# Designing a Nanobody Against Ferrous Iron Transport Protein A

The target is ferrous iron transport protein A from Anaerospora, or possibly one domain of it.

Target sequence: MDDVMPLTLLKRGDKAIVASLEPLTAAHFSKLSAFGILPDVLVCVVQSSPAVILQIDYTKVALDRRIAQGIMVVKLRK

Starting nanobody, numbered sequentially along the chain: QVQLVESGGGLVQAEGSLRLSCLVSGDTSSSNVLGWYRQAPGKQREFVARIYNSGSTNYADSVRGRFTISKDNSKKTLYLQMGSLQPEDTAVYYCRLRNEDLYWGQGTQVTVSS

Predicted starting complex, target first:
Amino acid sequence: MDDVMPLTLLKRGDKAIVASLEPLTAAHFSKLSAFGILPDVLVCVVQSSPAVILQIDYTKVALDRRIAQGIMVVKLRK
Amino acid sequence: QVQLVESGGGLVQAEGSLRLSCLVSGDTSSSNVLGWYRQAPGKQREFVARIYNSGSTNYADSVRGRFTISKDNSKKTLYLQMGSLQPEDTAVYYCRLRNEDLYWGQGTQVTVSS
């Protein structure tokens, strides 16, 4: 069973580990990596719509849902 | 708590093979990501391979095709099968478990002689 899913399937309060950014263009990858969105990074979903807002350590990052759809994650259970 | 204990390191000739093991103990009922990292003298610790609960894997470009990560859930053991070893693979290899927290093993030395 595949436990890797698009970030956009997560809801507010969910925590996940970034798995892959391979669906994204090189330009989007470069911008996301500059914000600290990289494989193995822990993220928490602050908001899922209309834009995706992630908490990464002490930083919040707002993402267009189309870009967030290309961020593959592993959802963590409580 | 989670504990990770690596074993299987040693001295091996170039082009040789070696299998590393990592025994995972403690509370691992939640979702997690297991992986191998390595650190050569004077360098930063770098990603080698990771494996997800589904069995999906990901590799650093430098080891793709030569190394295979796997796990045996019944034995709670993570493996790294290393083939076609080169002197550049010389490093301390670390087992890593990521959930909300981050756990490292103590490391096991792999030395590849020419």
């Amino acid at each position: 069973m595949d436990d890797v899913m698009p970030l956009t399937l997560l809801k507010r309060g969910d925590k996940a580990i970034v798995a892959s950014l391979e669906p994204l263009t090189a330009a989007h990858f470069s911008k996301l990596s500059a914000f600290g969105i990289l494989p193995d990074v822990l993220v928490c979903v602050v908001q899922s719509s209309p834009a995706v807002i992630l908490q990464i350590d002490y930083t919040k990052v707002a993402l267009d849902r189309r870009i967030a759809q290309g961020i593959m994650v592993v959802k963590l259970r409580k | 708590q989670v504990q990770l204990v690596e074993s299987g390191g040693g001295l091996v000739q170039a082009e040789g093979s070696l299998r590393l093991s990592c025994l995972v103990s403690g509370d691992t009922s939640s979702s997690n990501v297991l992986g191998w990292y390595r650190q050569a003298p004077g360098k930063q610790r770098e990603f080698v391979a990771r494996i997800y609960n589904s069995g999906s894997t990901n590799y650093a470009d430098s080891v793709r095709g030569r190394f295979t990560i796997s796990k045996d859930n019944s034995k709670k053991t993570l493996y790294l099968q290393m083939g076609s070893l080169q002197p550049e693979d010389t490093a301390v290899y670390y087992c890593r478990l990521r959930n909300e927290d981050l756990y490292w093993g103590q490391g096991t030395q792999v030395t590849v002689s020419s």

All structures and effects on binding described here come from computational prediction, not from laboratory measurement.

## 1. T28V and L102I

With T28V and L102I, predicted binding improves relative to the starting nanobody. Neither position, in CDR1 and CDR3 respectively, holds a steady target contact before or after. Elsewhere, binder V33 loses its contact with target I17, and framework Y37 its hydrogen bond to target D40. The contacts do not explain the gain. This design becomes the parent, the best so far, on which further mutations are made.

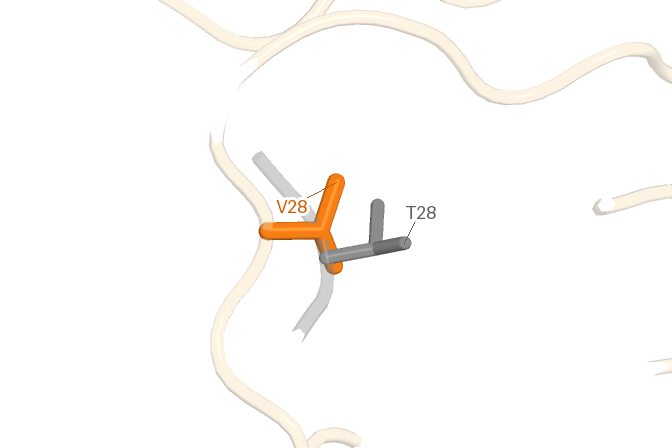
T28V, with no target residue near enough to draw; close-ups show old side chains in gray, new ones in orange and target residues in blue. Each close-up shows one of several predicted models, with close polar atoms joined by dashes; the description keeps to bonds found in a majority of the models.

## 2. S56D and R96H

The binder bearing S56D and R96H is predicted to engage the target far less tightly than the parent, and cannot be placed reliably. In the parent, R96 in CDR3 forms a salt bridge with target D40, which a shorter, mostly neutral histidine is unlikely to preserve. In CDR2, S56 grazes target D2, so an aspartate there may add repulsion.

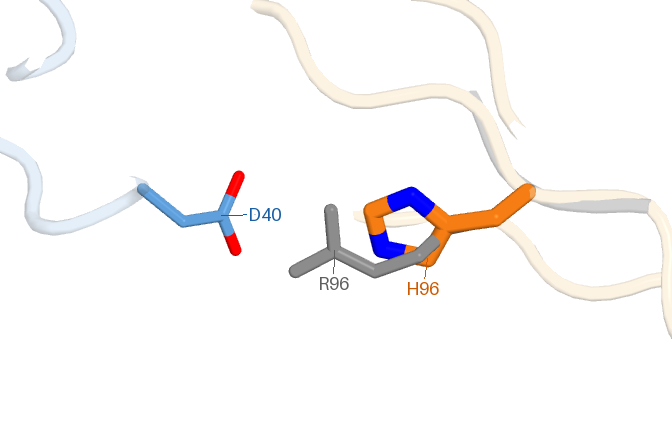
R96H beside target D40, with the variant laid onto the parent's pose.

## 3. S31F and R50S

In the computational screen, S31F with R50S weakens binding. In CDR1, S31 rests against target L76, whereas the bulkier F31 finds no steady partner. In CDR2, R50S removes a positive charge and a marginal contact with target D40. The interface rearranges: binder N32 takes over target L76, R98 forms a salt bridge with target D40, and Y52 exchanges target A19 for D3. These replacements apparently fail to compensate.

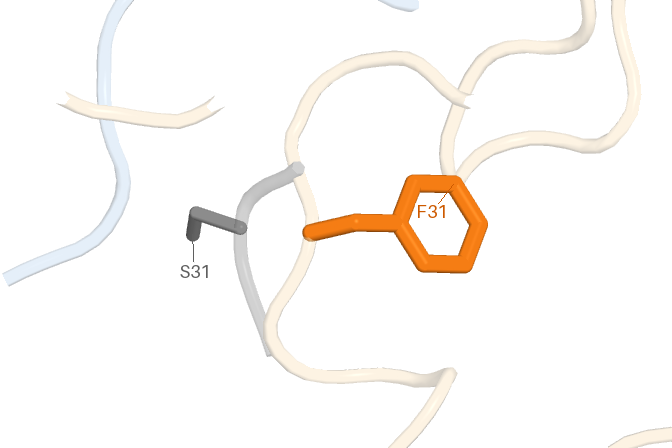
S31F, with the parent laid onto the new pose and no target residue near enough to draw.

## 4. Y52L, R96H and E100Q

If Y52L, R96H and E100Q are applied, predicted binding falls sharply, leaving no dependable pose. The parent's Y52 ring in CDR2 lies against the hydrophobic target residues A19 and V74, while R96 and E100 in CDR3 form salt bridges with target D40 and K15. The mutations remove the ring and largely neutralize both charges, so any of them could be responsible.

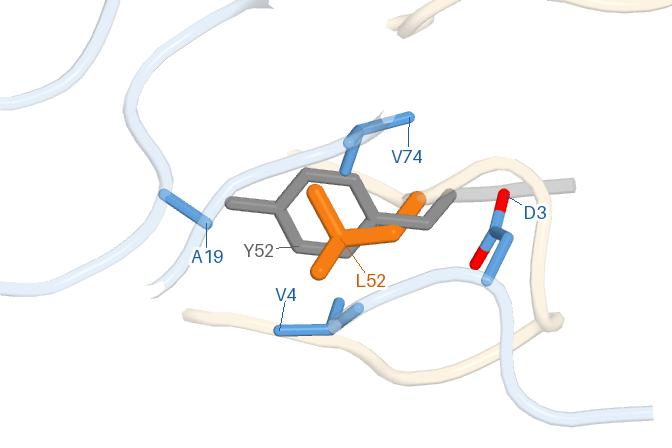
Y52L near target D3, V4, A19 and V74, with the variant laid onto the parent's pose.

## 5. S30R and S54P

With S30R and S54P, predicted affinity stays about level. Binder position 30 merely shifts a glancing contact from target R77 to K78. In CDR2, P54 lies against target M1 and D2, but proline cannot donate the hydrogen bond that S54 makes to target D3, and binder N53 loses its backbone bond there too. Gains may offset this: binder V33 meets target I17 and V74, and R50 forms a salt bridge with target D40. The parent is retained.

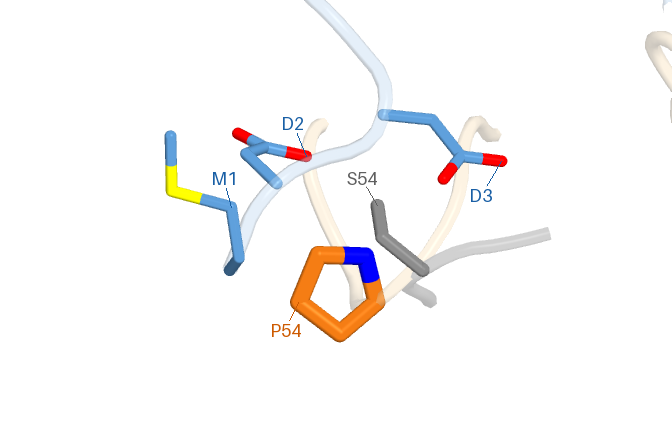
S54P beside target M1, D2 and D3.

## 6. R96K and E100Y

Introduced into the parent, R96K and E100Y are a predicted setback for binding. K96 preserves the salt bridge with target D40. Y100 spreads across target K15, L76 and K78, but gives up the glutamate's salt bridge with K15. The wider contact may be a poor exchange for the charge pair, although the lysine's effect is not separated.

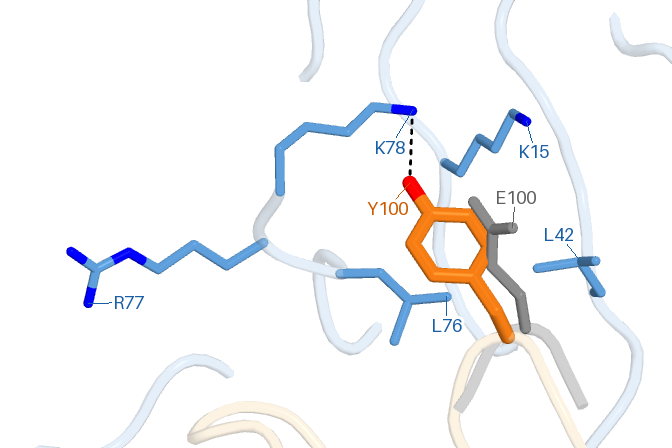
E100Y among target K15, L42, L76, R77 and K78.

## 7. S54N and R98H

For S54N with R98H, the prediction is much weaker binding, with no trustworthy pose. In the parent's CDR3, R98 lays its long side chain against target I17 and hydrogen-bonds to the backbone of target D40, and histidine probably lacks the reach for both. S54N may also disturb the serine's contact with target D2 and its hydrogen bond to D3.

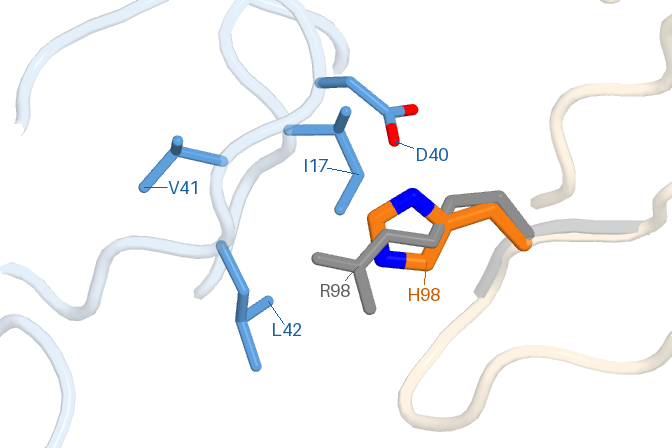
R98H near target I17, D40, V41 and L42, with the variant laid onto the parent's pose.

## 8. R98Y and N99E

The binder carrying R98Y and N99E is expected to bind far less tightly than the parent, and its placement is uncertain. A rigid tyrosine may be unable to reproduce the arginine's reach across target I17 to the D40 backbone. N99 only brushes target I17 and L76, hydrophobic neighbors that offer a glutamate's charge little compensation.

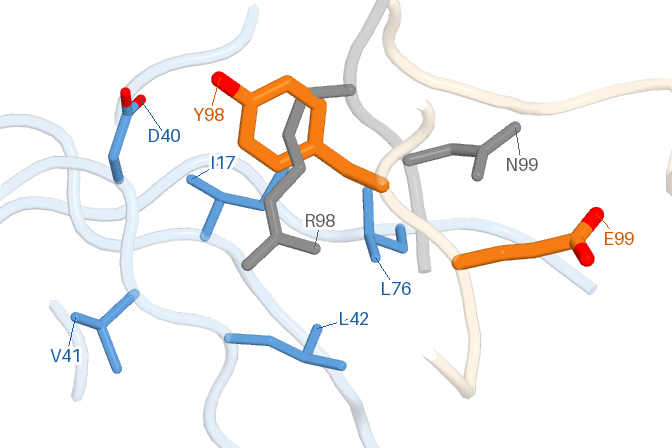
R98Y and N99E near target I17, D40, V41, L42 and L76.

## 9. Y52F and S56T

Computationally, Y52F with S56T weakens binding. F52 keeps the tyrosine's contacts with target A19 and V74, T56 loses the serine's faint contact with target D2, and binder V33 regains target I17. These small changes do not clearly account for the decline, which cannot be assigned to either mutation.

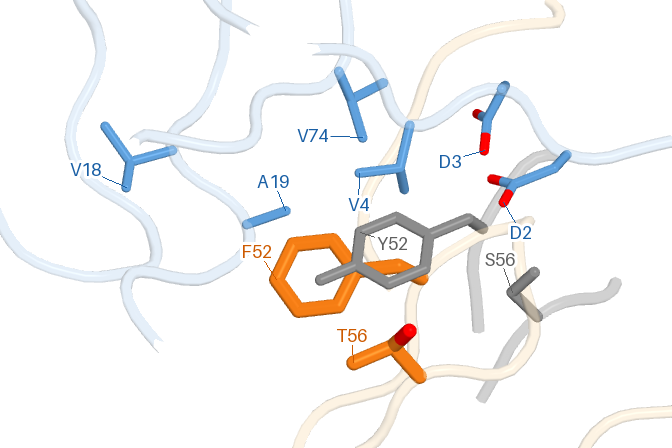
Y52F and S56T near target D2, D3, V4, V18, A19 and V74.

## 10. S31T, N53K and S54T

When S31T, N53K and S54T are combined, predicted binding drops steeply and no convincing pose remains. In the parent, S31 touches target L76, while S54 and the N53 backbone hydrogen-bond to target D3. Branched threonines may crowd these sites, and the long lysine may unsettle the CDR2 turn despite its acidic neighbors on the target.

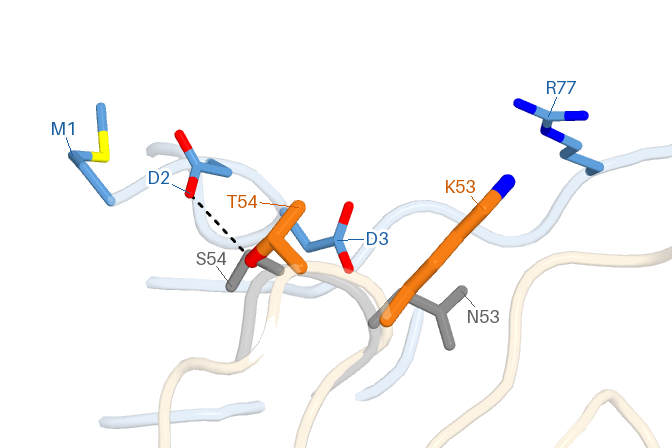
S54T and N53K near target M1, D2, D3 and R77.

## 11. R50K and E100K

With R50K and E100K, predicted affinity decreases greatly, and the binder cannot be positioned with confidence. R50K retains a positive charge near target D40. E100K, however, reverses the charge facing target K15, turning a salt bridge into a likely repulsion, and is the more plausible cause.

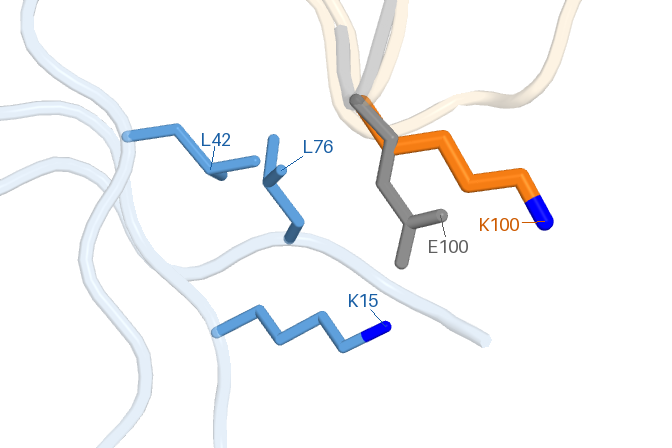
E100K near target K15, L42 and L76, with the variant laid onto the parent's pose.

## 12. S30Y, Y52W and R98M

Together, S30Y, Y52W and R98M are a large predicted setback, yielding no reliable complex. Tryptophan may be too bulky for the site that Y52 occupies against target A19 and V74. Methionine could still cover target I17, but cannot replace the arginine's hydrogen bond to the target D40 backbone. S30Y enlarges a residue that only skims target R77.

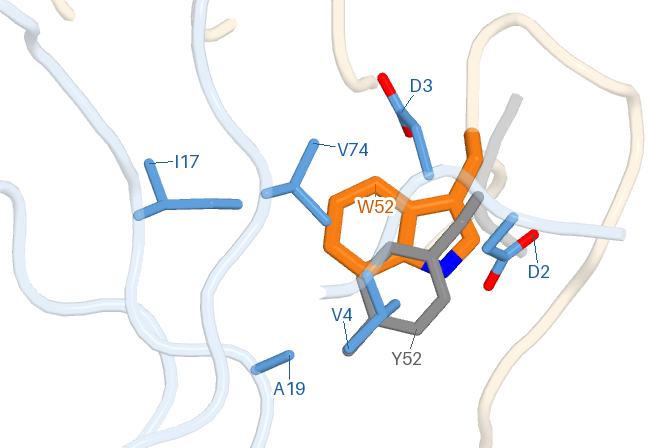
Y52W near target D2, D3, V4, I17, A19 and V74.

## 13. Y52F, N58D and R96K

For Y52F, N58D and R96K, the prediction is improved binding. F52 adds target V4 to A19 and V74, a hydrophobic patch suited to a nonpolar ring. K96 maintains the salt bridge with target D40, while position 58 in CDR2 remains without a steady contact. Binder V33 gains contact with target I17, and R98 with target D40. Y52F and R96K each appeared earlier in a less favorable design, so their value may depend on accompanying mutations. All three are carried into the new parent.

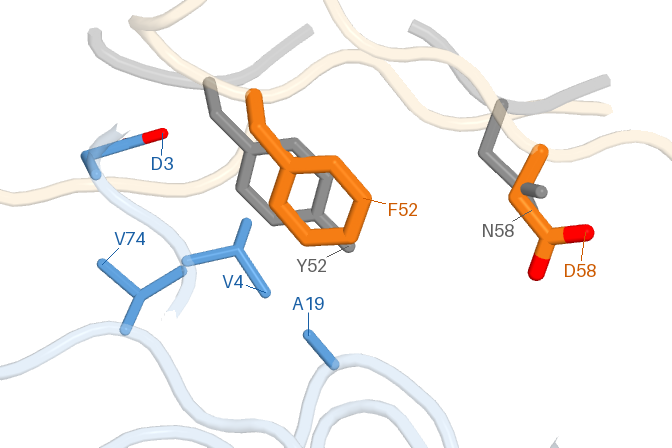
Y52F and N58D, with target D3, V4, A19 and V74.

## 14. F52Y and K96R

The binder bearing the reversions F52Y and K96R is predicted to bind less tightly than the parent. R96 still pairs with target D40, but Y52 no longer reaches target V4. Binder V33 loses target I17, and R98 its close fit against target D40 and L42. Because N58D remains, that mutation alone appears insufficient for the previous gain.

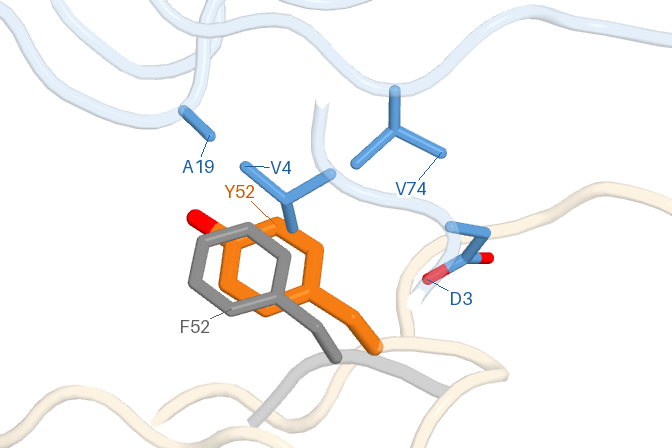
F52Y beside target D3, V4, A19 and V74.

## 15. R50V and E100W

In the screen, R50V with E100W greatly weakens predicted binding, and no credible pose emerges. Valine removes the positive charge that lightly contacts target P39 and D40, and tryptophan cannot form the salt bridge with target K15. Both mutations put hydrophobic groups opposite charged target residues, which probably suits neither site.

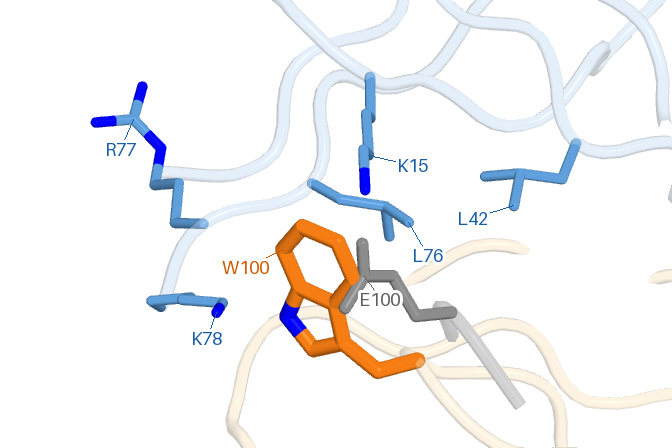
E100W near target K15, L42, L76, R77 and K78.

## 16. T57A and N99S

If T57A and N99S are applied, predicted binding goes up. Position 57 in CDR2 has no steady target contact in either form. In CDR3, S99 brushes target I17 and L76 as the asparagine does, but no longer reaches L42. Smaller side chains might ease the loops into place, though the contacts offer no direct explanation. This design becomes the parent.

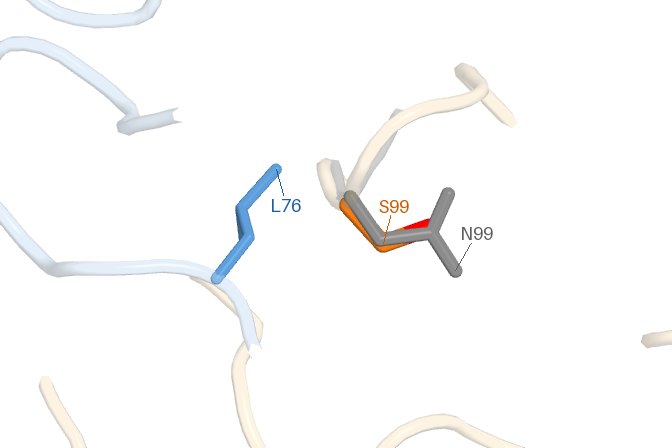
N99S beside target L76.

## 17. S31D and F52L

With S31D and F52L, predicted affinity decreases. D31 keeps the serine's contact with target L76 and its hydrogen bond to the target R77 backbone, and adds a salt bridge with R77. L52, however, only grazes target D3, V4 and V74, and binder R98 loses target L42. Losing the ring's fit against the hydrophobic patch probably outweighs any benefit from the new charge pair.

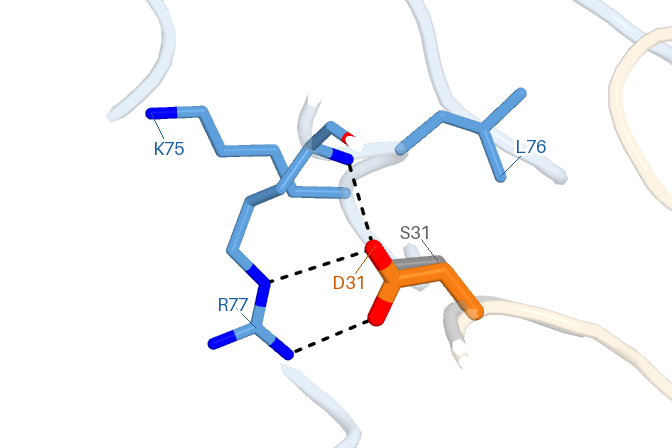
S31D beside target K75, L76 and R77.

## 18. F52I and N53Q

Introduced together, F52I and N53Q are a major setback for predicted binding. I52 retains target V74 but loses V4 and A19, suggesting again that a hydrophobic side chain needs the ring's shape to cover this patch. Q53 makes only a slight contact with target D3, in place of the backbone hydrogen bond from N53.

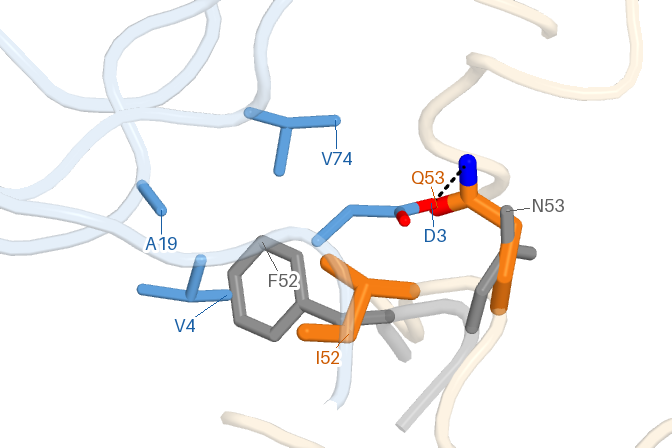
F52I and N53Q near target D3, V4, A19 and V74.

## 19. K96R and D101G

For K96R with D101G, the prediction is weaker binding. R96 keeps the salt bridge with target D40, and position 101 in CDR3 has no steady target contact either way. However, binder R50 loses the salt bridge it makes with target D40 in the parent, and R98 its close fit against target D40 and L42. Design 14 shares the R98 losses, so the larger arginine may crowd this site, although glycine could also loosen the loop.

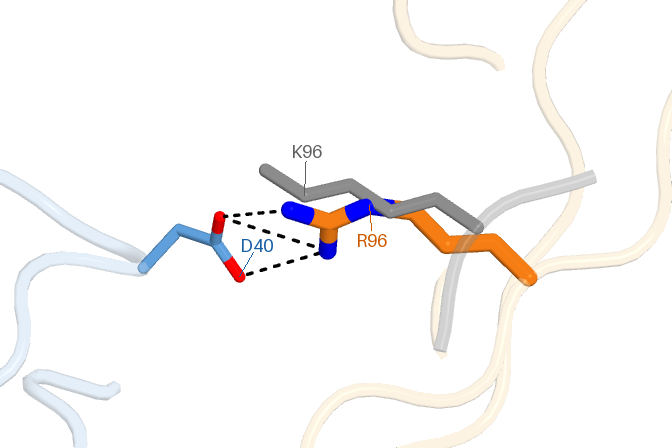
K96R beside target D40.

## The Final Design and the Target's Preferences

Design 16 is the best overall, carrying T28V, Y52F, T57A, N58D, R96K, N99S and L102I. It is predicted to bind far better than the starting nanobody, with moderate confidence in the modelled interface.

Final sequence: QVQLVESGGGLVQAEGSLRLSCLVSGDVSSSNVLGWYRQAPGKQREFVARIFNSGSADYADSVRGRFTISKDNSKKTLYLQMGSLQPEDTAVYYCKLRSEDIYWGQGTQVTVSS

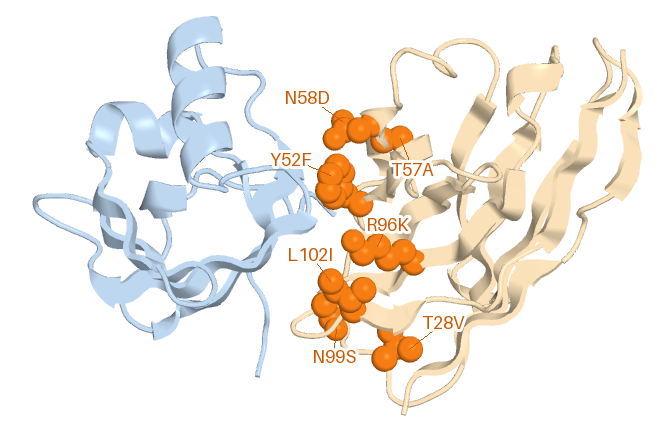
The final complex, with the target in pale blue, the binder in pale orange and side chains that differ from the start as orange spheres.

The predictions favor matched charges alongside a hydrophobic patch, although no mutation was tested alone. Target D40 draws positive side chains at binder positions 50 and 96, with arginine at 50 and, in the final context, lysine at 96. Binder R98 supplies a long side chain that covers target I17, D40 and L42 and hydrogen-bonds to the D40 backbone. Target K15 is best met by glutamate at binder position 100.

The patch formed by target V4, A19 and V74 favors a medium-sized aromatic ring at binder position 52, phenylalanine in the best design, while binder V33 adds nonpolar contact with target I17. At the edges, a small serine at binder position 31 fits against target L76 and the R77 backbone, and binder N53 and S54 hold target D3 through backbone hydrogen bonds.

The predictions argue against histidine at binder position 96, replacing R98, removing or reversing the charge at 100, and placing leucine, isoleucine or tryptophan at 52. They also caution against counting on an added contact when another mutation gives up a charge pair or the aromatic fit.